Biochemist: The target is a Cupin 2 conserved barrel domain-containing protein, and the site mixes acidic and basic side chains with exposed hydrophobic ones. How does a nanobody cover the greasy parts without burying charges that have no partner?

The target sequence is MNDEHQEPHVFRLLQGEALDIHRSSTGHVGRVFCGEGLEAVWVAKQQEVIDAAWFSQPTVDLLIILQGQLRVEFEQTHQESVVLEPGDLLVLPPHTQCRAYRWPRDRQEATIFLAVYPVRDEAPQPL

The starting nanobody, numbered sequentially along its chain, is EVQLVESGGGLVQAGGSLRLSCVASGINIEKNRMAWYRQPPGNERDWVATIYKTNTKYADSVKGRFTVSRDNAKNTLYLQMNSLEPEDTATYYCWDNTFQIWGQGTLVTVSS

Backbone model:
Amino acid sequence: MNDEHQEPHVFRLLQGEALDIHRSSTGHVGRVFCGEGLEAVWVAKQQEVIDAAWFSQPTVDLLIILQGQLRVEFEQTHQESVVLEPGDLLVLPPHTQCRAYRWPRDRQEATIFLAVYPVRDEAPQPL
Amino acid sequence: EVQLVESGGGLVQAGGSLRLSCVASGINIEKNRMAWYRQPPGNERDWVATIYKTNTKYADSVKGRFTVSRDNAKNTLYLQMNSLEPEDTATYYCWDNTFQIWGQGTLVTVSS
């Protein structure tokens, strides 16, 4: 599904279908799409681990929950954490420092979501 | 399997320099958002620098002293650290932000 393919394609996301799935520090991550100024990444949170760092992107970041629950904590503004369920969309404005993990942390089922964001020639950074 | 392996840490005198390397295997980092973080003893991991394509960004505390770079042919991320200060003492971690993978870390100790 790279820049040279222009045919419709179906990704069965709940079956773990992605182009380039790799083990991450908290589960698995796969690139689903990259082109036309967009990137979409499939994320499965499968571990109890909460990352020791805060993360943000320089662009808007859209998180669409597909399976399980995702807890998101925010570093800035003392904003209360949220718990997202399948069908929820979280819109993260640029430079929003957060971290996200499977909820409840000890649940056996993976939390699966799709992250969609613009891709620019600009390095991501936390604020 | 996928690994990010940092090297180049060690003991250095204040004012000195070190170059850290992060060699990736099992993935190609060319198209990925890559970063360096550091964890001072007893603290959380703090962002240091990020590179994506040709763009770089730095934490205020390291601007002008640290340079992040990447050699795509060697699948390797670098951090050149100059004018080191005792406050730079930390374990330095390579981070692939796209695939959300941490390296194992390399310890940098800056003595006065």

Structural biologist: Every structure and binding outcome here is computed, and none is measured. In the starting model, the nanobody's CDR2 lies along target residues 119 to 124, its CDR1 and CDR3 meet at target His22, and its framework covers target Ala53 and Phe55.

Biochemist: Should I prioritize Lys53Arg with Asn55Arg, both in CDR2?

Structural biologist: Yes, predicted binding rises, and this becomes the baseline. Arg53 rests against target Asp121 as the lysine does, while Arg55 gives up the asparagine's hydrogen bonds to that residue and only grazes target Glu122 and Ala123. These contacts don't explain the gain.

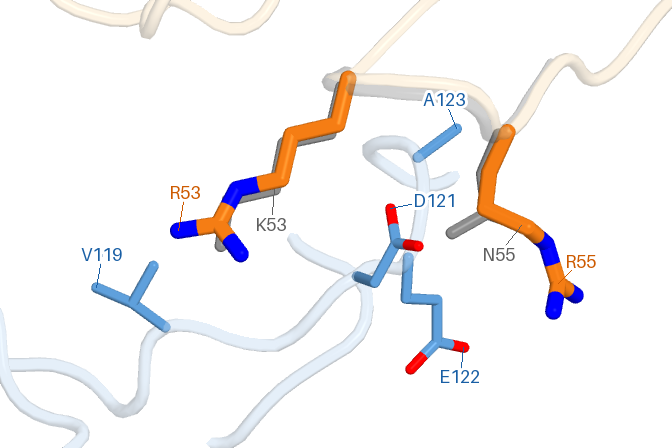
Lys53Arg and Asn55Arg near target Val119, Asp121, Glu122 and Ala123, with old side chains gray, new ones orange and target residues blue. Throughout, dashed lines are the polar contacts of just the one model drawn; the text counts only contacts that most of the models share.

Biochemist: Would you anticipate weaker binding from Thr54Ser with Lys57Tyr?

Structural biologist: No, I expect comparable binding, so the baseline stays. Neither original CDR2 residue holds a steady contact. Ser54 brushes target Asp121 and Tyr57 meets target Pro58. Binder Arg33 gains contacts, including a salt bridge to target Asp61, but binder Trp102 loses its backbone hydrogen bond to target Ser25.

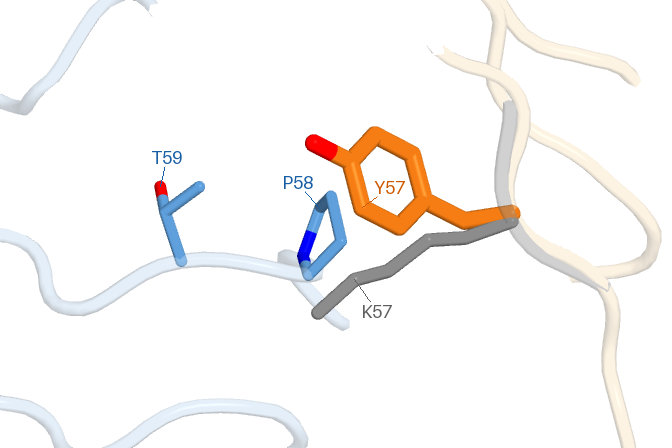
Lys57Tyr near target Pro58 and Thr59, with the old binder laid onto the new pose.

Biochemist: Does Asn32Asp with Phe99Ile enhance modelled binding?

Structural biologist: No, it sharply reduces predicted binding. In the baseline, CDR1 Asn32 hydrogen-bonds to target Arg31, and CDR3 Phe99 lies against target His22, Val29 and Arg31. The variant has no reliable modelled placement, and either substitution could be responsible.

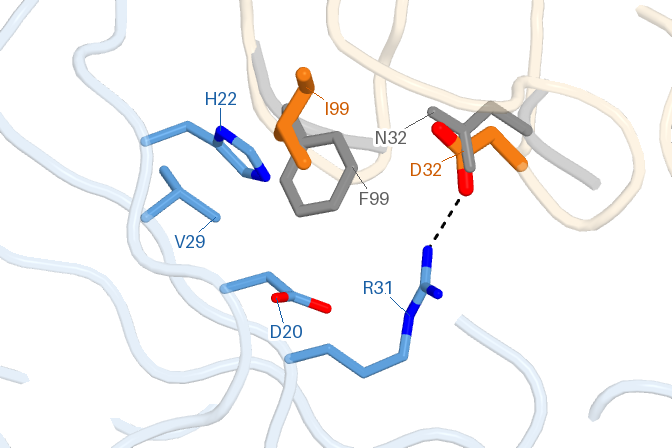
Asn32Asp and Phe99Ile with target Asp20, His22, Val29 and Arg31.

Biochemist: How does Asn32Phe with Phe99Trp affect recognition?

Structural biologist: Predicted recognition suffers badly, again without a trustworthy pose. Phe32 cannot make asparagine's side-chain hydrogen bond, and tryptophan may be too bulky for the place Phe99 occupies, but these possibilities can't be separated.

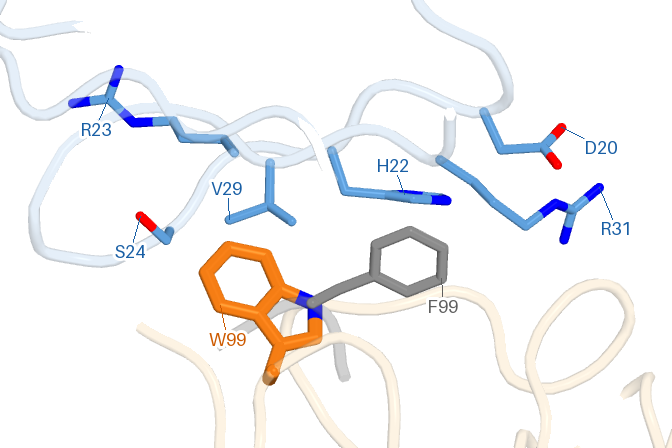
Phe99Trp with target residues including His22, Val29 and Arg31.

Biochemist: Is Thr56Ile worth prioritizing?

Structural biologist: Not particularly; computed binding is unchanged, and it isn't kept. Neither side chain steadily engages the target from this CDR2 position, so the added hydrophobic surface seems to have nothing to cover.

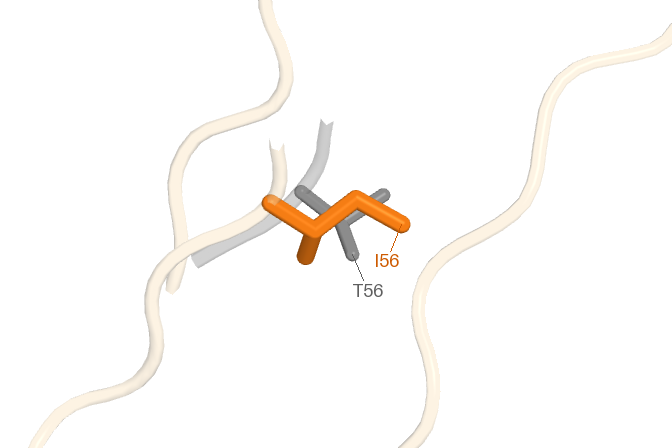
Thr56Ile, with no target residue close enough to draw.

Biochemist: Would Thr56Ile with Lys57Tyr be expected to bind less well than the baseline?

Structural biologist: No, similar binding is anticipated, and the baseline stands. Ile56 still finds no partner, while Tyr57 reaches target Pro58. Binder Arg33 again gains the salt bridge to target Asp61 as binder Trp102 loses its bond to target Ser25, perhaps an even trade.

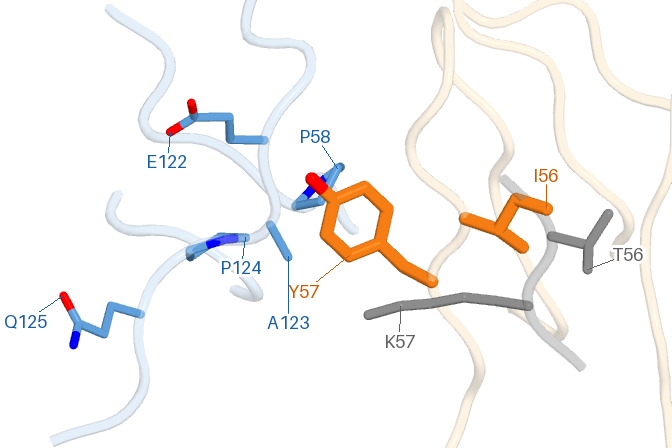
Thr56Ile and Lys57Tyr with target Pro58 and Glu122 through Gln125.

Biochemist: Does Ile27Val with Phe99Leu strengthen computed binding?

Structural biologist: No, predicted binding drops steeply, and the nanobody's placement becomes uncertain. CDR1 Ile27 and CDR3 Phe99 both press on target His22 in the baseline, so changing them may leave that ring poorly covered.

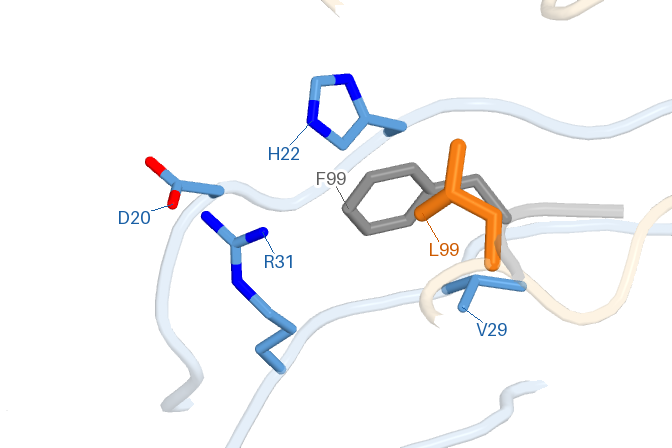
Phe99Leu with target Asp20, His22, Val29 and Arg31.

Biochemist: What do Lys57Trp and Ile101Asp together do to recognition?

Structural biologist: Modelled recognition improves, and both enter the baseline. Trp57 adds packing against target Pro58. In CDR3, Asp101 settles against target Ser24, on a polar loop that isoleucine only skims. Framework Tyr37 and Arg45 gain hydrogen bonds to the backbones of target Ser56 and Trp54, although binder Gln100 and Trp102 lose theirs to target Lys45 and Ser25. Neither substitution can take sole credit.

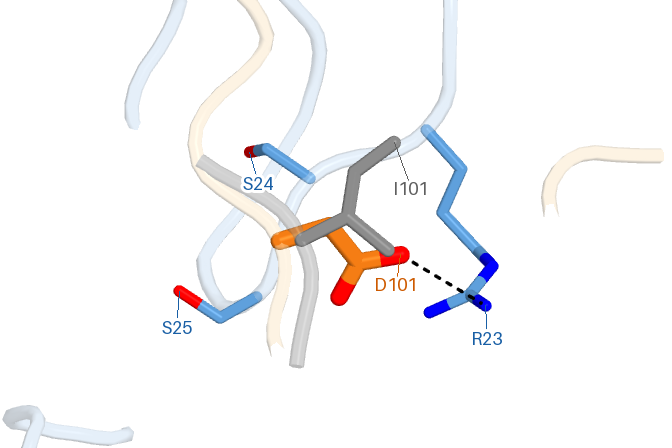
Ile101Asp beside target Arg23, Ser24 and Ser25.

Biochemist: Should Tyr52Asp with Thr54Ser be a priority?

Structural biologist: Yes, predicted binding rises, making this the baseline. In CDR2, Tyr52's hydrogen bond to target Glu39 and packing against Val119 give way to light contact with target Pro118 through Arg120. Ser54, like threonine, only brushes the target, while binder Trp57 gains contact with target Thr59. Smaller side chains may let the loop settle, but the contacts give no clear reason.

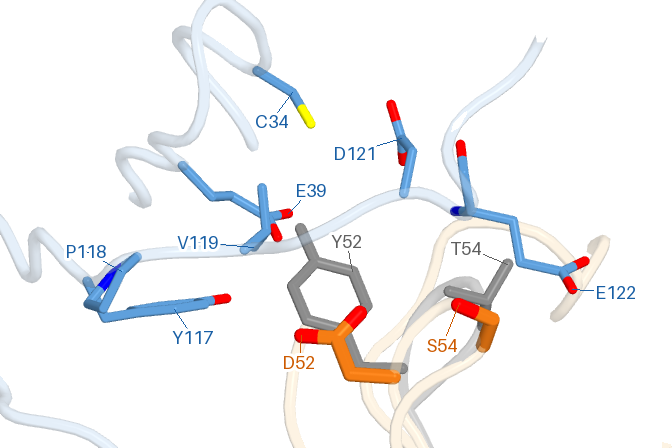
Tyr52Asp and Thr54Ser with target residues including Glu39, Val119, Asp121 and Glu122.

Biochemist: Would you expect weaker binding from Asp52Lys with Asp101Glu?

Structural biologist: Yes, much weaker binding is predicted, so both aspartates stay. Lys52 forms a salt bridge with target Glu39, and Glu101 only grazes target Arg23 and Ser24. Meanwhile, binder Arg33 loses its hydrogen bond to target Pro118's backbone while gaining other partners, and binder Gln100 leaves target Val43. An attractive new charge pair can accompany a poorer interface overall.

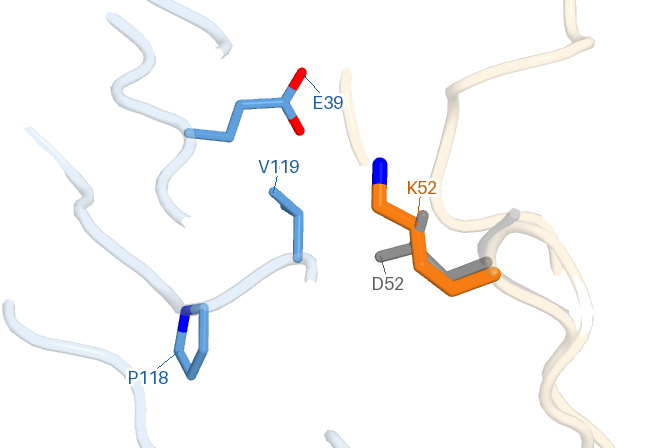
Asp52Lys with target Glu39, Pro118 and Val119.

Biochemist: Does Thr98Arg, in CDR3, enhance predicted binding?

Structural biologist: No, it greatly reduces computed binding, and no dependable pose emerges. Thr98 sits lightly against target Val29, Arg31, Glu39, Val41 and Tyr117. I infer that a long cation is hard to fit into that confined spot beside a target arginine.

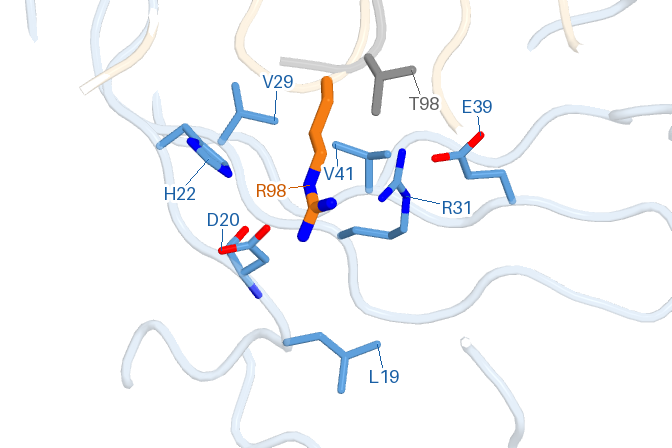
Thr98Arg laid onto the earlier design's pose, with target residues including Val29, Arg31, Glu39 and Val41.

Biochemist: How does recognition respond to Arg55Lys with Asn97Val?

Structural biologist: It suffers greatly in the prediction. Lys55 lies against target Asp121 instead of grazing Arg120, and CDR3 Val97 cannot keep asparagine's hydrogen bond to target Gln57. That loss may outweigh binder Thr98's new bonds to target Glu39 and Tyr117, though neither substitution is isolated.

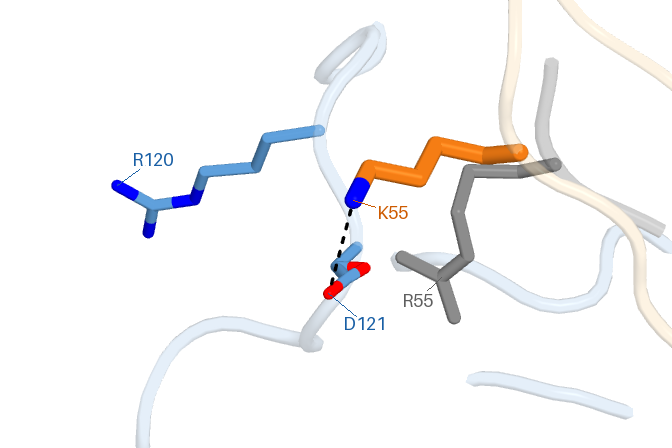
Arg55Lys with target Arg120 and Asp121.

Biochemist: Should I prioritize Trp57Tyr?

Structural biologist: Yes, predicted binding rises, and Tyr57 joins the baseline. It keeps the packing against target Pro58 and gives up that against Thr59. The smaller ring may fit the proline better here, but the earlier variants with tyrosine replacing lysine show no gain, so context probably matters.

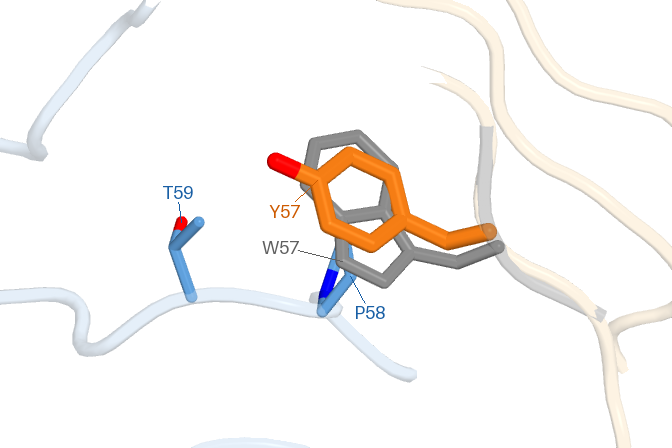
Trp57Tyr with target Pro58 and Thr59.

Biochemist: Is Asn32Leu with Arg33Ser, in CDR1, predicted to bind less well?

Structural biologist: No, comparable binding is anticipated, and the baseline is retained. Leu32 loses the hydrogen bond to target Arg31. Ser33 loses arginine's bonds to target Gln57, Thr59 and Pro118, and its packing against target Tyr117. Binder Asp101 gains packing against target Ser24, which hardly explains such tolerance.

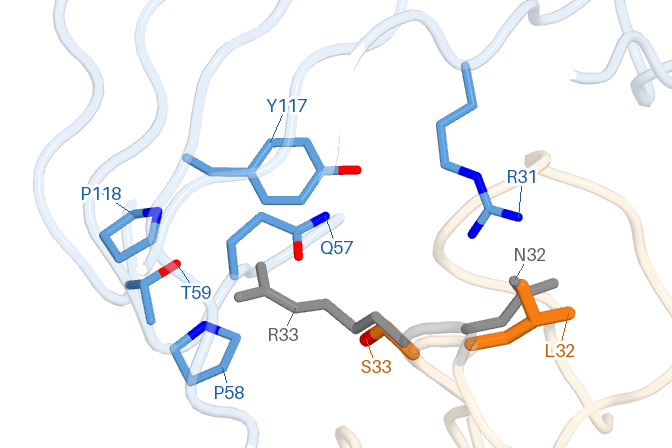
Asn32Leu and Arg33Ser with target residues including Arg31, Gln57, Thr59, Tyr117 and Pro118.

Biochemist: Does Phe99Leu alone enhance modelled binding?

Structural biologist: No, it cuts predicted binding severely. Phe99 spans target Asp20, His22 and Arg31, whereas leucine keeps only His22. Backbone hydrogen bonds also vanish between binder Lys31 and target Arg31, and between binder Gln100 and target Ser25. The flat ring seems to hold both loops in position.

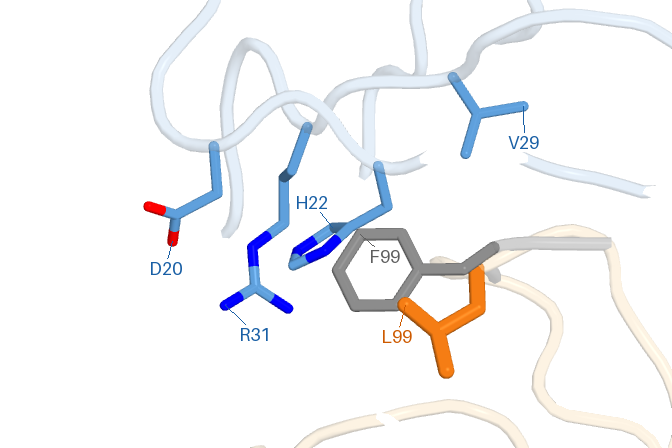
Phe99Leu beside target Asp20, His22, Val29 and Arg31.

Biochemist: What is the effect of Ile27Leu with Asp52Gln on recognition?

Structural biologist: Modelled recognition looks essentially the same, so neither is kept. Leu27 loses contact with target His22, and binder Lys31 loses its bond to target Arg31. Gln52 hydrogen-bonds to target Glu39 and rests against Val119, which may compensate.

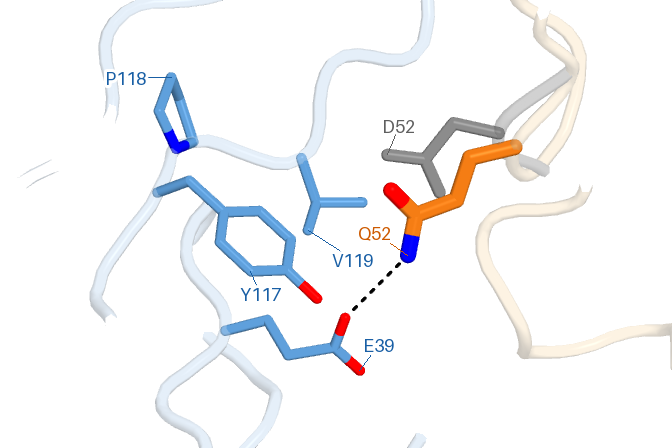
Asp52Gln with target Glu39, Tyr117, Pro118 and Val119.

Biochemist: Is there reason to prioritize Arg55Leu?

Structural biologist: No particular reason; predicted binding is unchanged, and Arg55 stays. It lies against target Arg120 despite their like charges. Leucine removes that repulsion and contacts target Arg120 and Glu122, so the charge pairing apparently costs little.

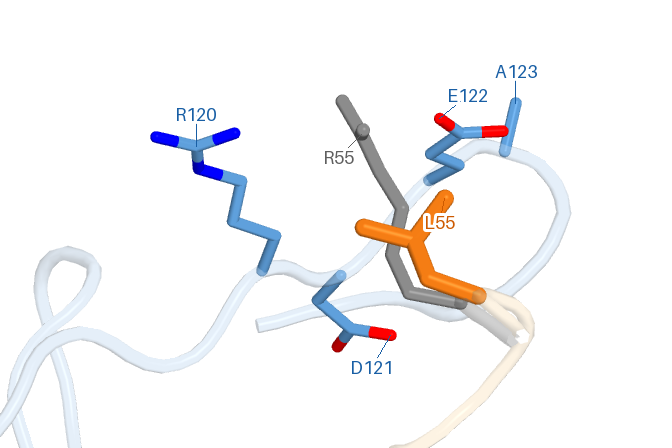
Arg55Leu with target Arg120 through Ala123.

Biochemist: Which design comes out best overall?

Structural biologist: The one carrying Tyr52Asp, Lys53Arg, Thr54Ser, Asn55Arg, Lys57Tyr and Ile101Asp. Its predicted binding is far better than the starting nanobody's, and its interface is confidently modelled.

Its sequence is EVQLVESGGGLVQAGGSLRLSCVASGINIEKNRMAWYRQPPGNERDWVATIDRSRTYYADSVKGRFTVSRDNAKNTLYLQMNSLEPEDTATYYCWDNTFQDWGQGTLVTVSS

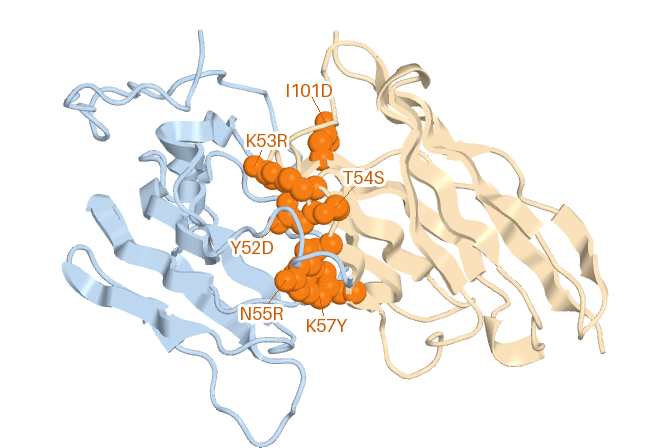
The whole final complex, with the target pale blue, the binder pale orange and side chains that differ from the start as orange spheres.

Biochemist: What does this target want from a binder?

Structural biologist: The predictions most clearly favor phenylalanine at binder position 99, against target His22 and Arg31, with compact threonine at 98. Flanking them, binder Asn97 and Gln100 hydrogen-bond to target Gln57 and Ser25. Binder Tyr37, Trp95 and Trp102 surround target Phe55, though no variant tests them.

They also favor tyrosine over tryptophan at binder position 57, against target Pro58. Asp52, Ser54, Asp101 and Arg53, which ends up in a salt bridge with target Glu39, are supported only through paired substitutions. Binder positions 32, 33, 55 and 56 tolerate at least some changes.

The predictions argue against replacing Phe99 or putting arginine at 98, and against the pairs Asp52Lys with Asp101Glu and Arg55Lys with Asn97Val. They favor preserving the fit of CDR3 over simply adding salt bridges or hydrogen bonds.